A tyrosine, lying on a helix between a small alanine and the rest of a largely nonpolar stretch, marked the site on arsenate reductase from Cytophagales that a helical minibinder of 72 residues was modelled against.

Target sequence: MFELGKNEIKFLYNSTKLEDREAYAYVLTLHKHIVNELDIAKNEMTPTQFSELARRLDVSIIDLFDKKSEYFKDNIEGKDIAETDLLTILVKEKSALRTPILITEDGAKVIAYPRDTIKMDMDFNGTNGEI

Starting binder: MTIKELLAFLDQVIEDNPGSPRVREVMLLHKLAARSLAEEPISEEEKQEHIRLFVNYTKRLVAEARAAAANQ

Computed backbone of the complex, before any changes:
């Protein structure tokens, strides 16, 4: 899943989320990269893959959760839940994962604003693509 | 190009390529992003750059779809 080529980007998103679909529109405009999208609404991830994701983001397992989500607030926040149980929850509860995430050969980054995805390949004034 | 003109362009692309579910899917995504872009507090220059990206990608996508259809 996270073995990427030199110009390859993995775009991990949830197609049921409006903001993720907006980010996907921008990701599709990237032409200097090979984009490998993974829609978690249509694909299952394993506990091992979530653990690897946390490592690449340099965060703890609980930080993979969208802490603004109702699921997190109702079921996770303020509770003493083992990391193995948190991973199991992420497999079952797709809405609980904080998305979208860009994954590159060098690491990973949660995308706060959909339009920020284009900075990797973006030409704001015809010269941003100086590569 | 205005956002209104972009939305009309994307609709026309869908209509002109009825045999491509991929074109329809992607154009609907771009319409979603375009509507969101209209609400953004960004400069007109920045807005035009985003519009240019959507138009340029749309042209590539249509060319690919038509080449695929011609390969039948």
């Amino acid at each position: 899943m996270f073995e990427l080529g030199k110009n390859e980007i993995k775009f991990l998103y949830n197609s049921t989320k409006l903001e993720d679909r907006e980010a996907y529109a921008y990701v599709l405009t990237l032409h200097k990269h090979i984009v490998n999208e993974l829609d978690i609404a249509k694909n299952e991830m394993t506990p091992t893959q979530f653990s690897e994701l946390a490592r690449r983001l340099d965060v703890s397992i609980i930080d993979l959760f969208d802490k603004k989500s109702e699921y997190f607030k109702d079921n996770i926040e303020g509770k003493d839940i083992a990391e193995t149980d948190l991973l199991t929850i992420l497999v079952k509860e797709k809405s609980a994962l904080r998305t979208p995430i860009l994954i590159t050969e060098d690491g990973a980054k949660v995308i706060a604003y959909p339009r920020d995805t284009i900075k990797m390949d973006m030409d704001f004034n015809g010269t941003n693509g100086e590569i | 190009m205005t956002i209104k003109e972009l939305l009309a362009f994307l609709d026309q692309v869908i209509e002109d390529n009825p045999g491509s579910p991929r074109v329809r899917e992607v154009m609907l995504l771009h319409k979603l992003a375009a509507r969101s872009l209209a609400e953004e507090p960004i400069s007109e220059e920045e807005k035009q750059e985003h519009i240019r990206l959507f138009v340029n990608y749309t042209k590539r996508l249509v060319a690919e779809a038509r080449a695929a259809a011609a390969n039948q």

That tyrosine, target Y26, met binder H50 and F54 from helix 3, while binder helix 2 ran along the target from L18 to L28. Nothing was measured in a lab: every structure was predicted, and every effect was judged by a computed score for the interface. Each variant was compared with the parent, the best binder up to that point.

## Variant 1: E46D and E49D

Two glutamates in helix 3 were shortened: E46, which grazed target R115, and E49, which rested on target M122. The variant was inferior by the score. Neither aspartate held a steady contact, perhaps for lack of reach, and a new hydrogen bond from binder H30 to the backbone of target A25 did not compensate.

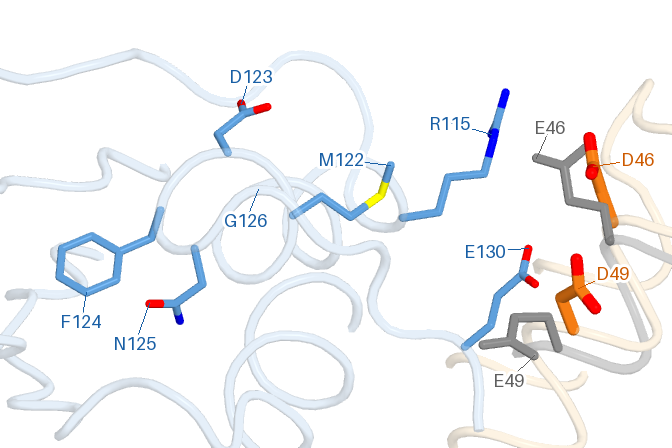
E46D and E49D near target R115 and M122, with old side chains gray, new ones orange and target residues blue. In every panel, a dashed line is a polar contact in that particular model; the text goes by what most predictions agree on, which may be fewer bonds.

## Variant 2: E49Y and H50W

Large aromatics replaced E49, beside target M122, and H50, nestled against target Y26, R115 and I118. The pair was predicted to diminish binding greatly. No reliable complex emerged, possibly because tryptophan was too bulky for the histidine's niche.

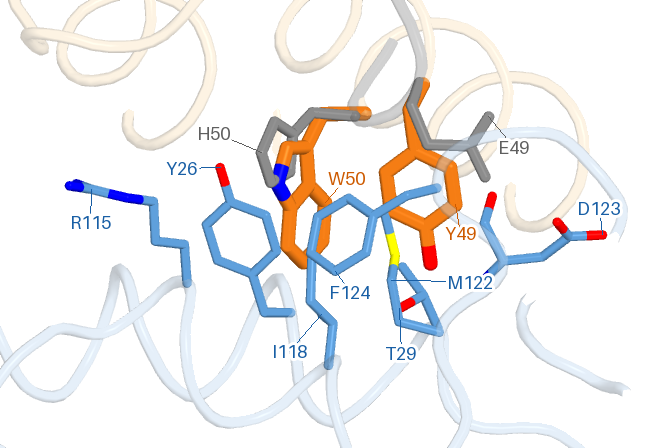
E49Y and H50W overlaid on the parent's pose, near target Y26, R115, I118 and M122.

## Variant 3: R22M and L29I

Both mutations fell in helix 2, where R22 skimmed target Y24 and L28, and L29 lay against target R21 and Y24. A much weaker binder was expected, and its placement was uncertain. Isoleucine branches closer to the backbone than leucine and may have fitted poorly, though R22M could also have contributed.

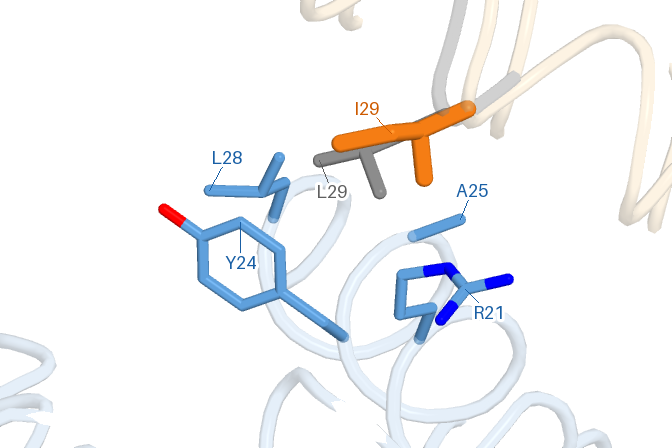
L29I beside target R21, Y24, A25 and L28.

## Variant 4: L53Y and R60N

In helix 3, tyrosine replaced L53, which touched target I118, and asparagine replaced R60, at the fringe of target L28, T29 and H31. By the score, this variant was far inferior. It had no dependable pose, so contacts could not explain the loss.

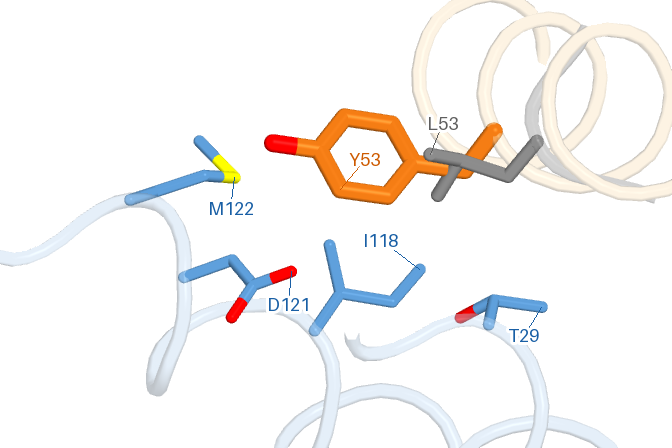
L53Y near target T29, I118, D121 and M122.

## Variant 5: H30F and L32E

On helix 2, H30 had leaned on target A25, and L32 on target L18, R21 and E22. The two mutations were predicted to boost binding, and the variant became the parent. F30 covered target L28 as well as A25, while E32 kept the contact with target L18 and formed a salt bridge with target R21. A nonpolar ring on a nonpolar patch and an acid beside an arginine were both plausible gains, but their shares could not be separated.

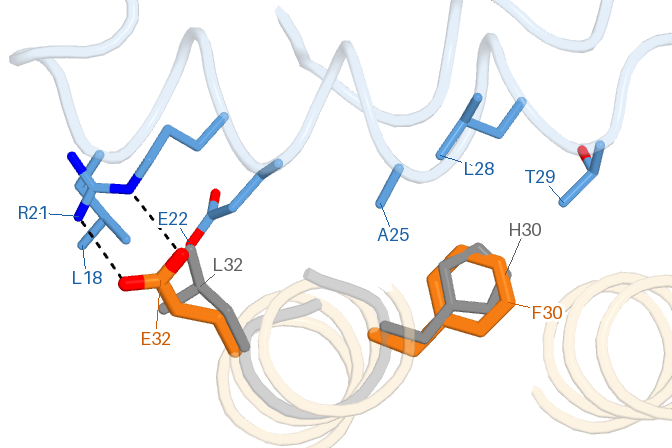
H30F and L32E with target L18, R21, A25 and L28.

## Variant 6: L29V and E32Y

Valine replaced L29, now against target R21, Y24 and A25, and tyrosine replaced E32, the partner of target L18 and R21. The result was expected to be a far weaker binder. It could not be placed with confidence; tyrosine lacks the charge for a salt bridge, and valine may have covered too little surface.

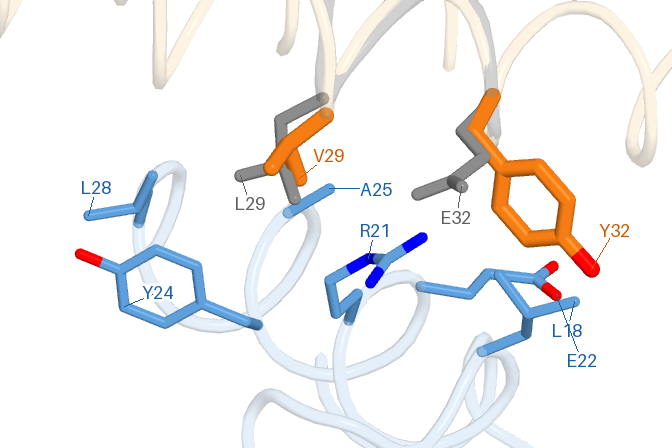
L29V and E32Y near target L18, R21, Y24 and A25.

## Variant 7: A33F and H50R

A33 in helix 2 sat just within reach of target E22, A25 and Y26, while H50 contacted target Y26, R115 and I118. Enlarging both sharply diminished predicted binding. No convincing arrangement was found. Phenylalanine may have crowded the target helix, and arginine may have been repelled by target R115.

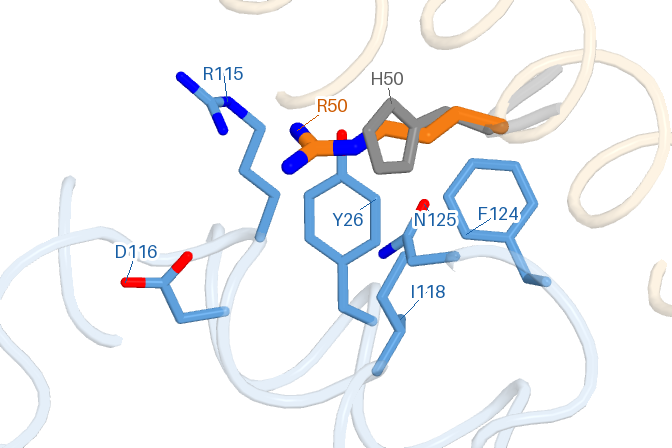
H50R overlaid on the parent's pose, near target Y26, R115 and I118.

## Variant 8: L37F and L53R

L37 in helix 2 brushed target Y26, and L53 rested on target T29 and I118. This variant was superior by the score and was carried forward. F37 remained peripheral, but R53 kept the leucine's contacts and added a hydrogen bond to the backbone of target T29 and a salt bridge with target D121. Arginine's nonpolar stem and charged tip probably suited this mixed surface, although binder H50 lost its contact with target I118.

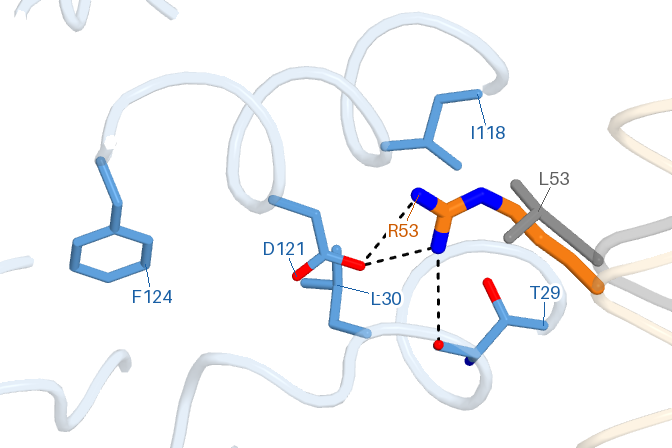
L53R with target T29, I118 and D121.

## Variant 9: F30K and H50K

Lysines replaced F30, then against target A25 and T29, and H50, against target Y26 and R115. Binding was predicted to diminish steeply. The binder adopted a different pose, with K30 lacking a steady partner and K50 hydrogen bonding to the backbone of target T29. Flexible, charged chains probably could not stand in for the two rings.

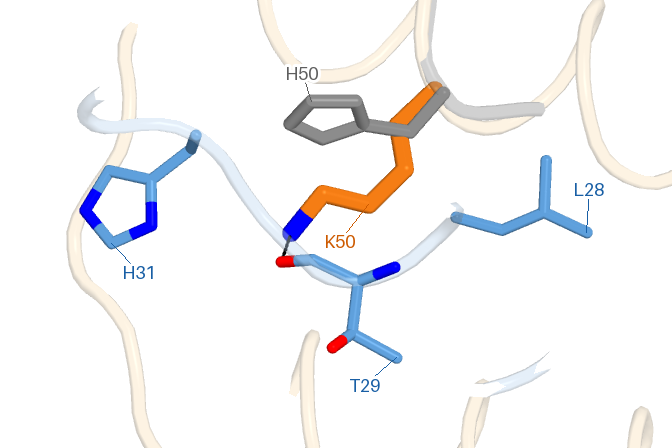
H50K near target L28, T29 and H31, with the parent overlaid on the new pose.

## Variant 10: F37L and E49I

F37, at the edge of target Y26, reverted to leucine, and E49, by now only grazing target I118, became isoleucine. Expected to be a stronger binder, this variant became the parent. Both new residues made only marginal contact, but packing appeared between binder F30 and target L28, binder E40 and target R115, and binder H50 and target I118. The benefit may have come indirectly, from a better seating of the helices.

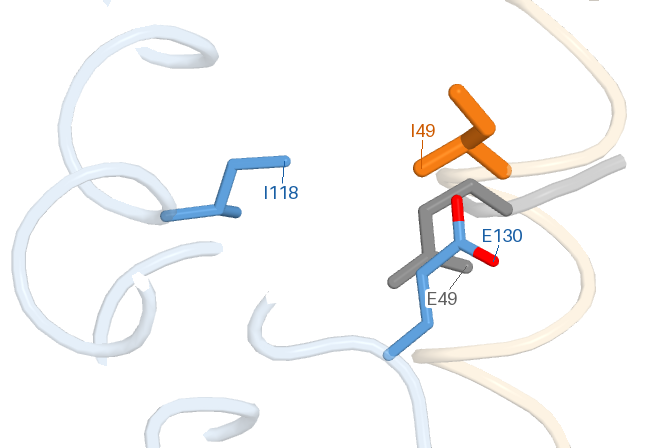
E49I near target I118 and E130.

## Variant 11: F30Y and E40I

F30 covered target A25 and L28, and the loop residue E40 formed a salt bridge with target R115. Mutating both gave a far inferior variant by the score, with no trustworthy pose. Isoleucine could not retain the charge pair, and the tyrosine hydroxyl may have been unwelcome on a nonpolar patch.

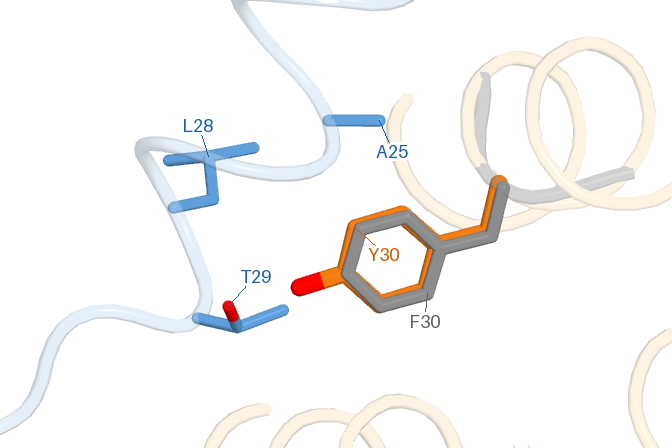
F30Y overlaid on the parent's pose, beside target A25, L28 and T29.

## Variant 12: F30D and F54G

Two phenylalanines were removed: F30, over target A25 and L28, and F54, over target A25, Y26 and T29. The prediction was for a much weaker binder, whose position was unresolved. Losing both rings probably emptied the nonpolar centre of the interface, and glycine also tends to destabilize helices.

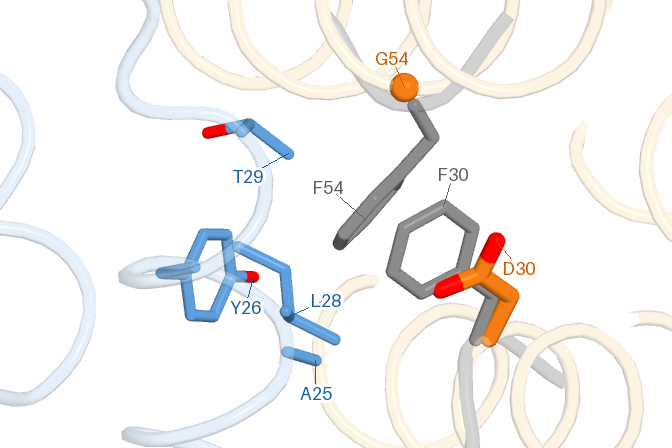
F30D and F54G overlaid on the parent's pose, with target A25, Y26, L28 and T29.

## Variant 13: L29E and I42M

L29 lay across target R21, Y24 and A25, and I42 in the loop pressed against target R115. These mutations were predicted to diminish binding severely, and no reliable complex formed in the model. Despite the nearby arginine, position 29 may have needed nonpolar bulk more than charge, though I42M clouded that reading.

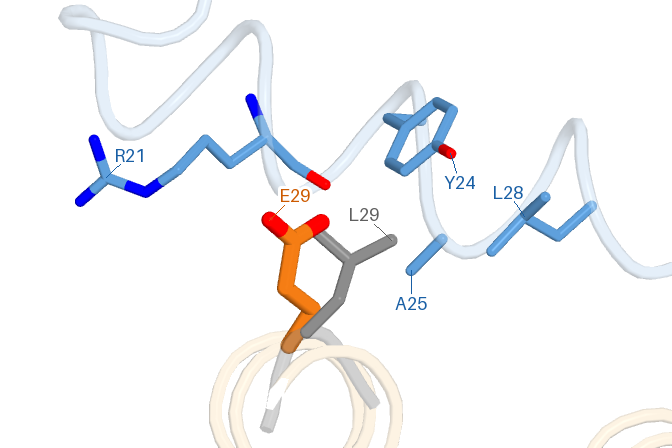
L29E beside target R21, Y24 and A25.

## Variant 14: L29I and R53F

L29, on target R21, Y24 and A25, was mutated together with R53, which hydrogen bonded to target T29, touched I118 and paired with D121. The score rated the variant far inferior. I29 no longer reached target R21, and F53 lay on target T29, I118 and M122 without any polar bonds. Two packing contacts also disappeared, binder E40 on target R115 and binder N56 on target I131. Added nonpolar contact apparently could not offset these losses.

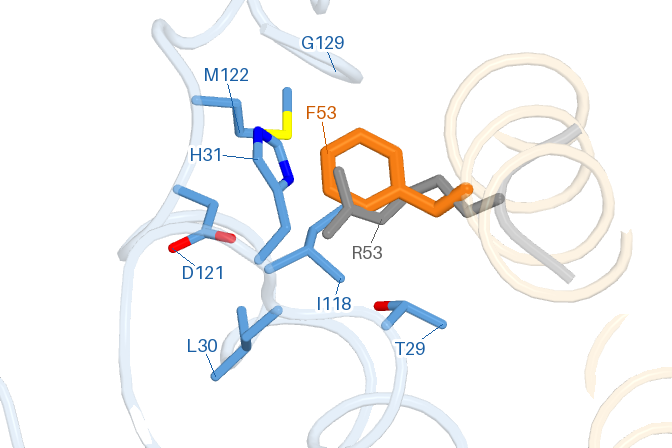
R53F with target T29, I118, D121 and M122.

## Variant 15: R22Y and I49Y

Tyrosines replaced two peripheral residues, R22 near target Y24 and L28, and I49 near target I118. This variant was expected to bind much more weakly. It docked differently, with Y22 on target E22 and Y49 without a lasting contact, suggesting that even positions at the rim could influence the whole pose.

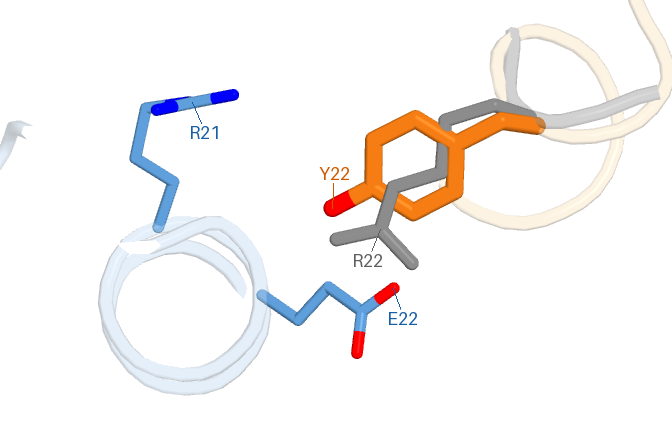
R22Y near target R21 and E22, with the parent overlaid on the new pose.

## Variant 16: R52Y and R53P

In helix 3, R52 formed a salt bridge with target E130, while R53 engaged target T29, I118 and D121. Replacing them was predicted to diminish binding. Y52 found no steady partner, and P53 touched only target T29. The loss of both salt bridges was a likely cause, and proline may also have strained the helix.

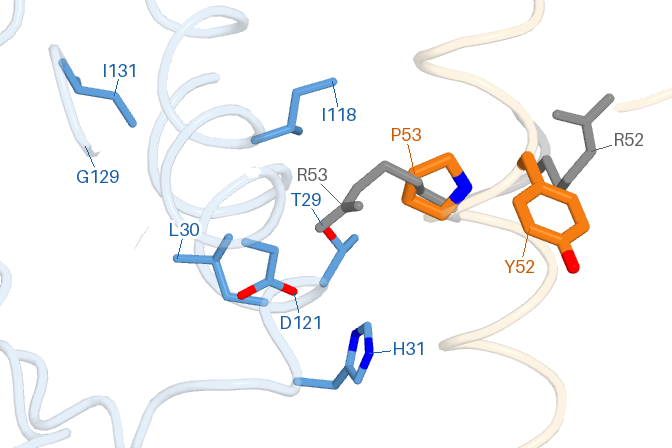
R52Y and R53P near target T29, I118, D121 and I131.

## Variant 17: I49E and F54V

I49, just touching target I118, returned to glutamate, and F54, on target A25, Y26 and T29, shrank to valine. The variant proved far inferior by the score. E49 stayed marginal, V54 scarcely reached target T29, and binder H50 came away from target R115 and I118. The large ring probably both filled space and supported its neighbours, although this pair did not isolate it.

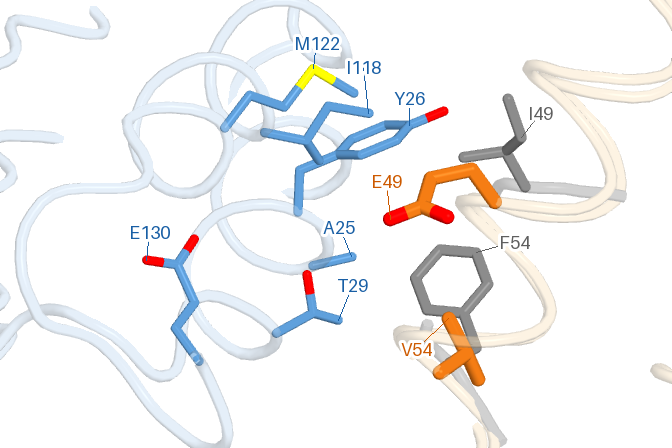
I49E and F54V with target A25, Y26, T29 and I118.

## Variant 18: R53L and R60K

R53, the partner of target T29, I118 and D121, reverted to leucine, and R60, loosely near target L28, L30 and H31, became lysine. A weaker binder was expected. K60 had no steady contact, while L53 still touched target T29 and I118 but made no hydrogen bonds or salt bridge. This again suggested that the polar tip of R53 mattered.

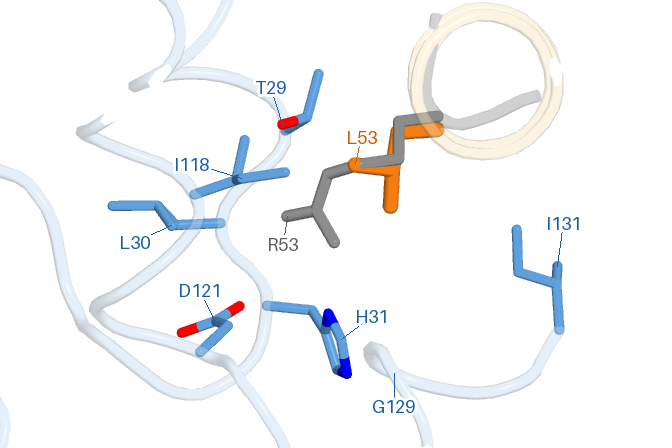
R53L beside target T29, I118 and D121.

## Variant 19: A33W and I49N

Tryptophan replaced A33, which lightly met target E22, A25 and Y26, and asparagine replaced I49, at the edge of target I118. Predicted binding was greatly diminished, and the pose was uncertain. As with phenylalanine, position 33 may have had no room for a ring.

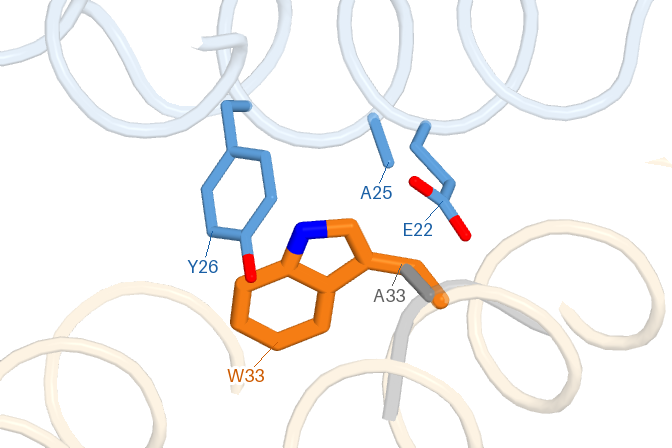
A33W overlaid on the parent's pose, near target E22, A25 and Y26.

## What the predictions favored

Variant 10 was the best design, carrying H30F, L32E, E49I and L53R. It was far superior to the start by the score, and its interface was predicted with confidence.

Final binder: MTIKELLAFLDQVIEDNPGSPRVREVMLLFKEAARSLAEEPISEEEKQIHIRRFVNYTKRLVAEARAAAANQ

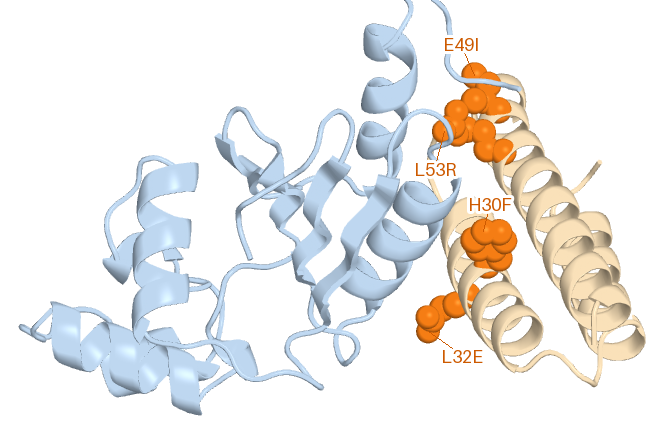
The final complex, with the target pale blue, the binder pale orange and side chains that differ from the start as orange spheres.

Because mutations came in pairs, preferences at single positions remained inferences. The predictions favored a nonpolar centre over the target helix from Y24 to T29: leucine at binder position 29 and phenylalanines at 30 and 54, flanked by the untested V26 and Y57. They also favored keeping binder H50 against target Y26, R115 and I118.

Around that centre, they favored complementary charges, with binder E32 and E40 facing target R21 and R115, and binder R52 and R53 facing target E130 and D121. Arginine at 53 combined its salt bridge with packing and hydrogen bonds to target T29, while isoleucine at 49 accompanied a gain despite little direct contact.

The changes to avoid, by these predictions, were large rings at binder position 33, bulkier or positively charged replacements for H50, polar or charged replacements for F30, anything that reshaped L29 or shrank F54, and removal of the charges that ringed the interface.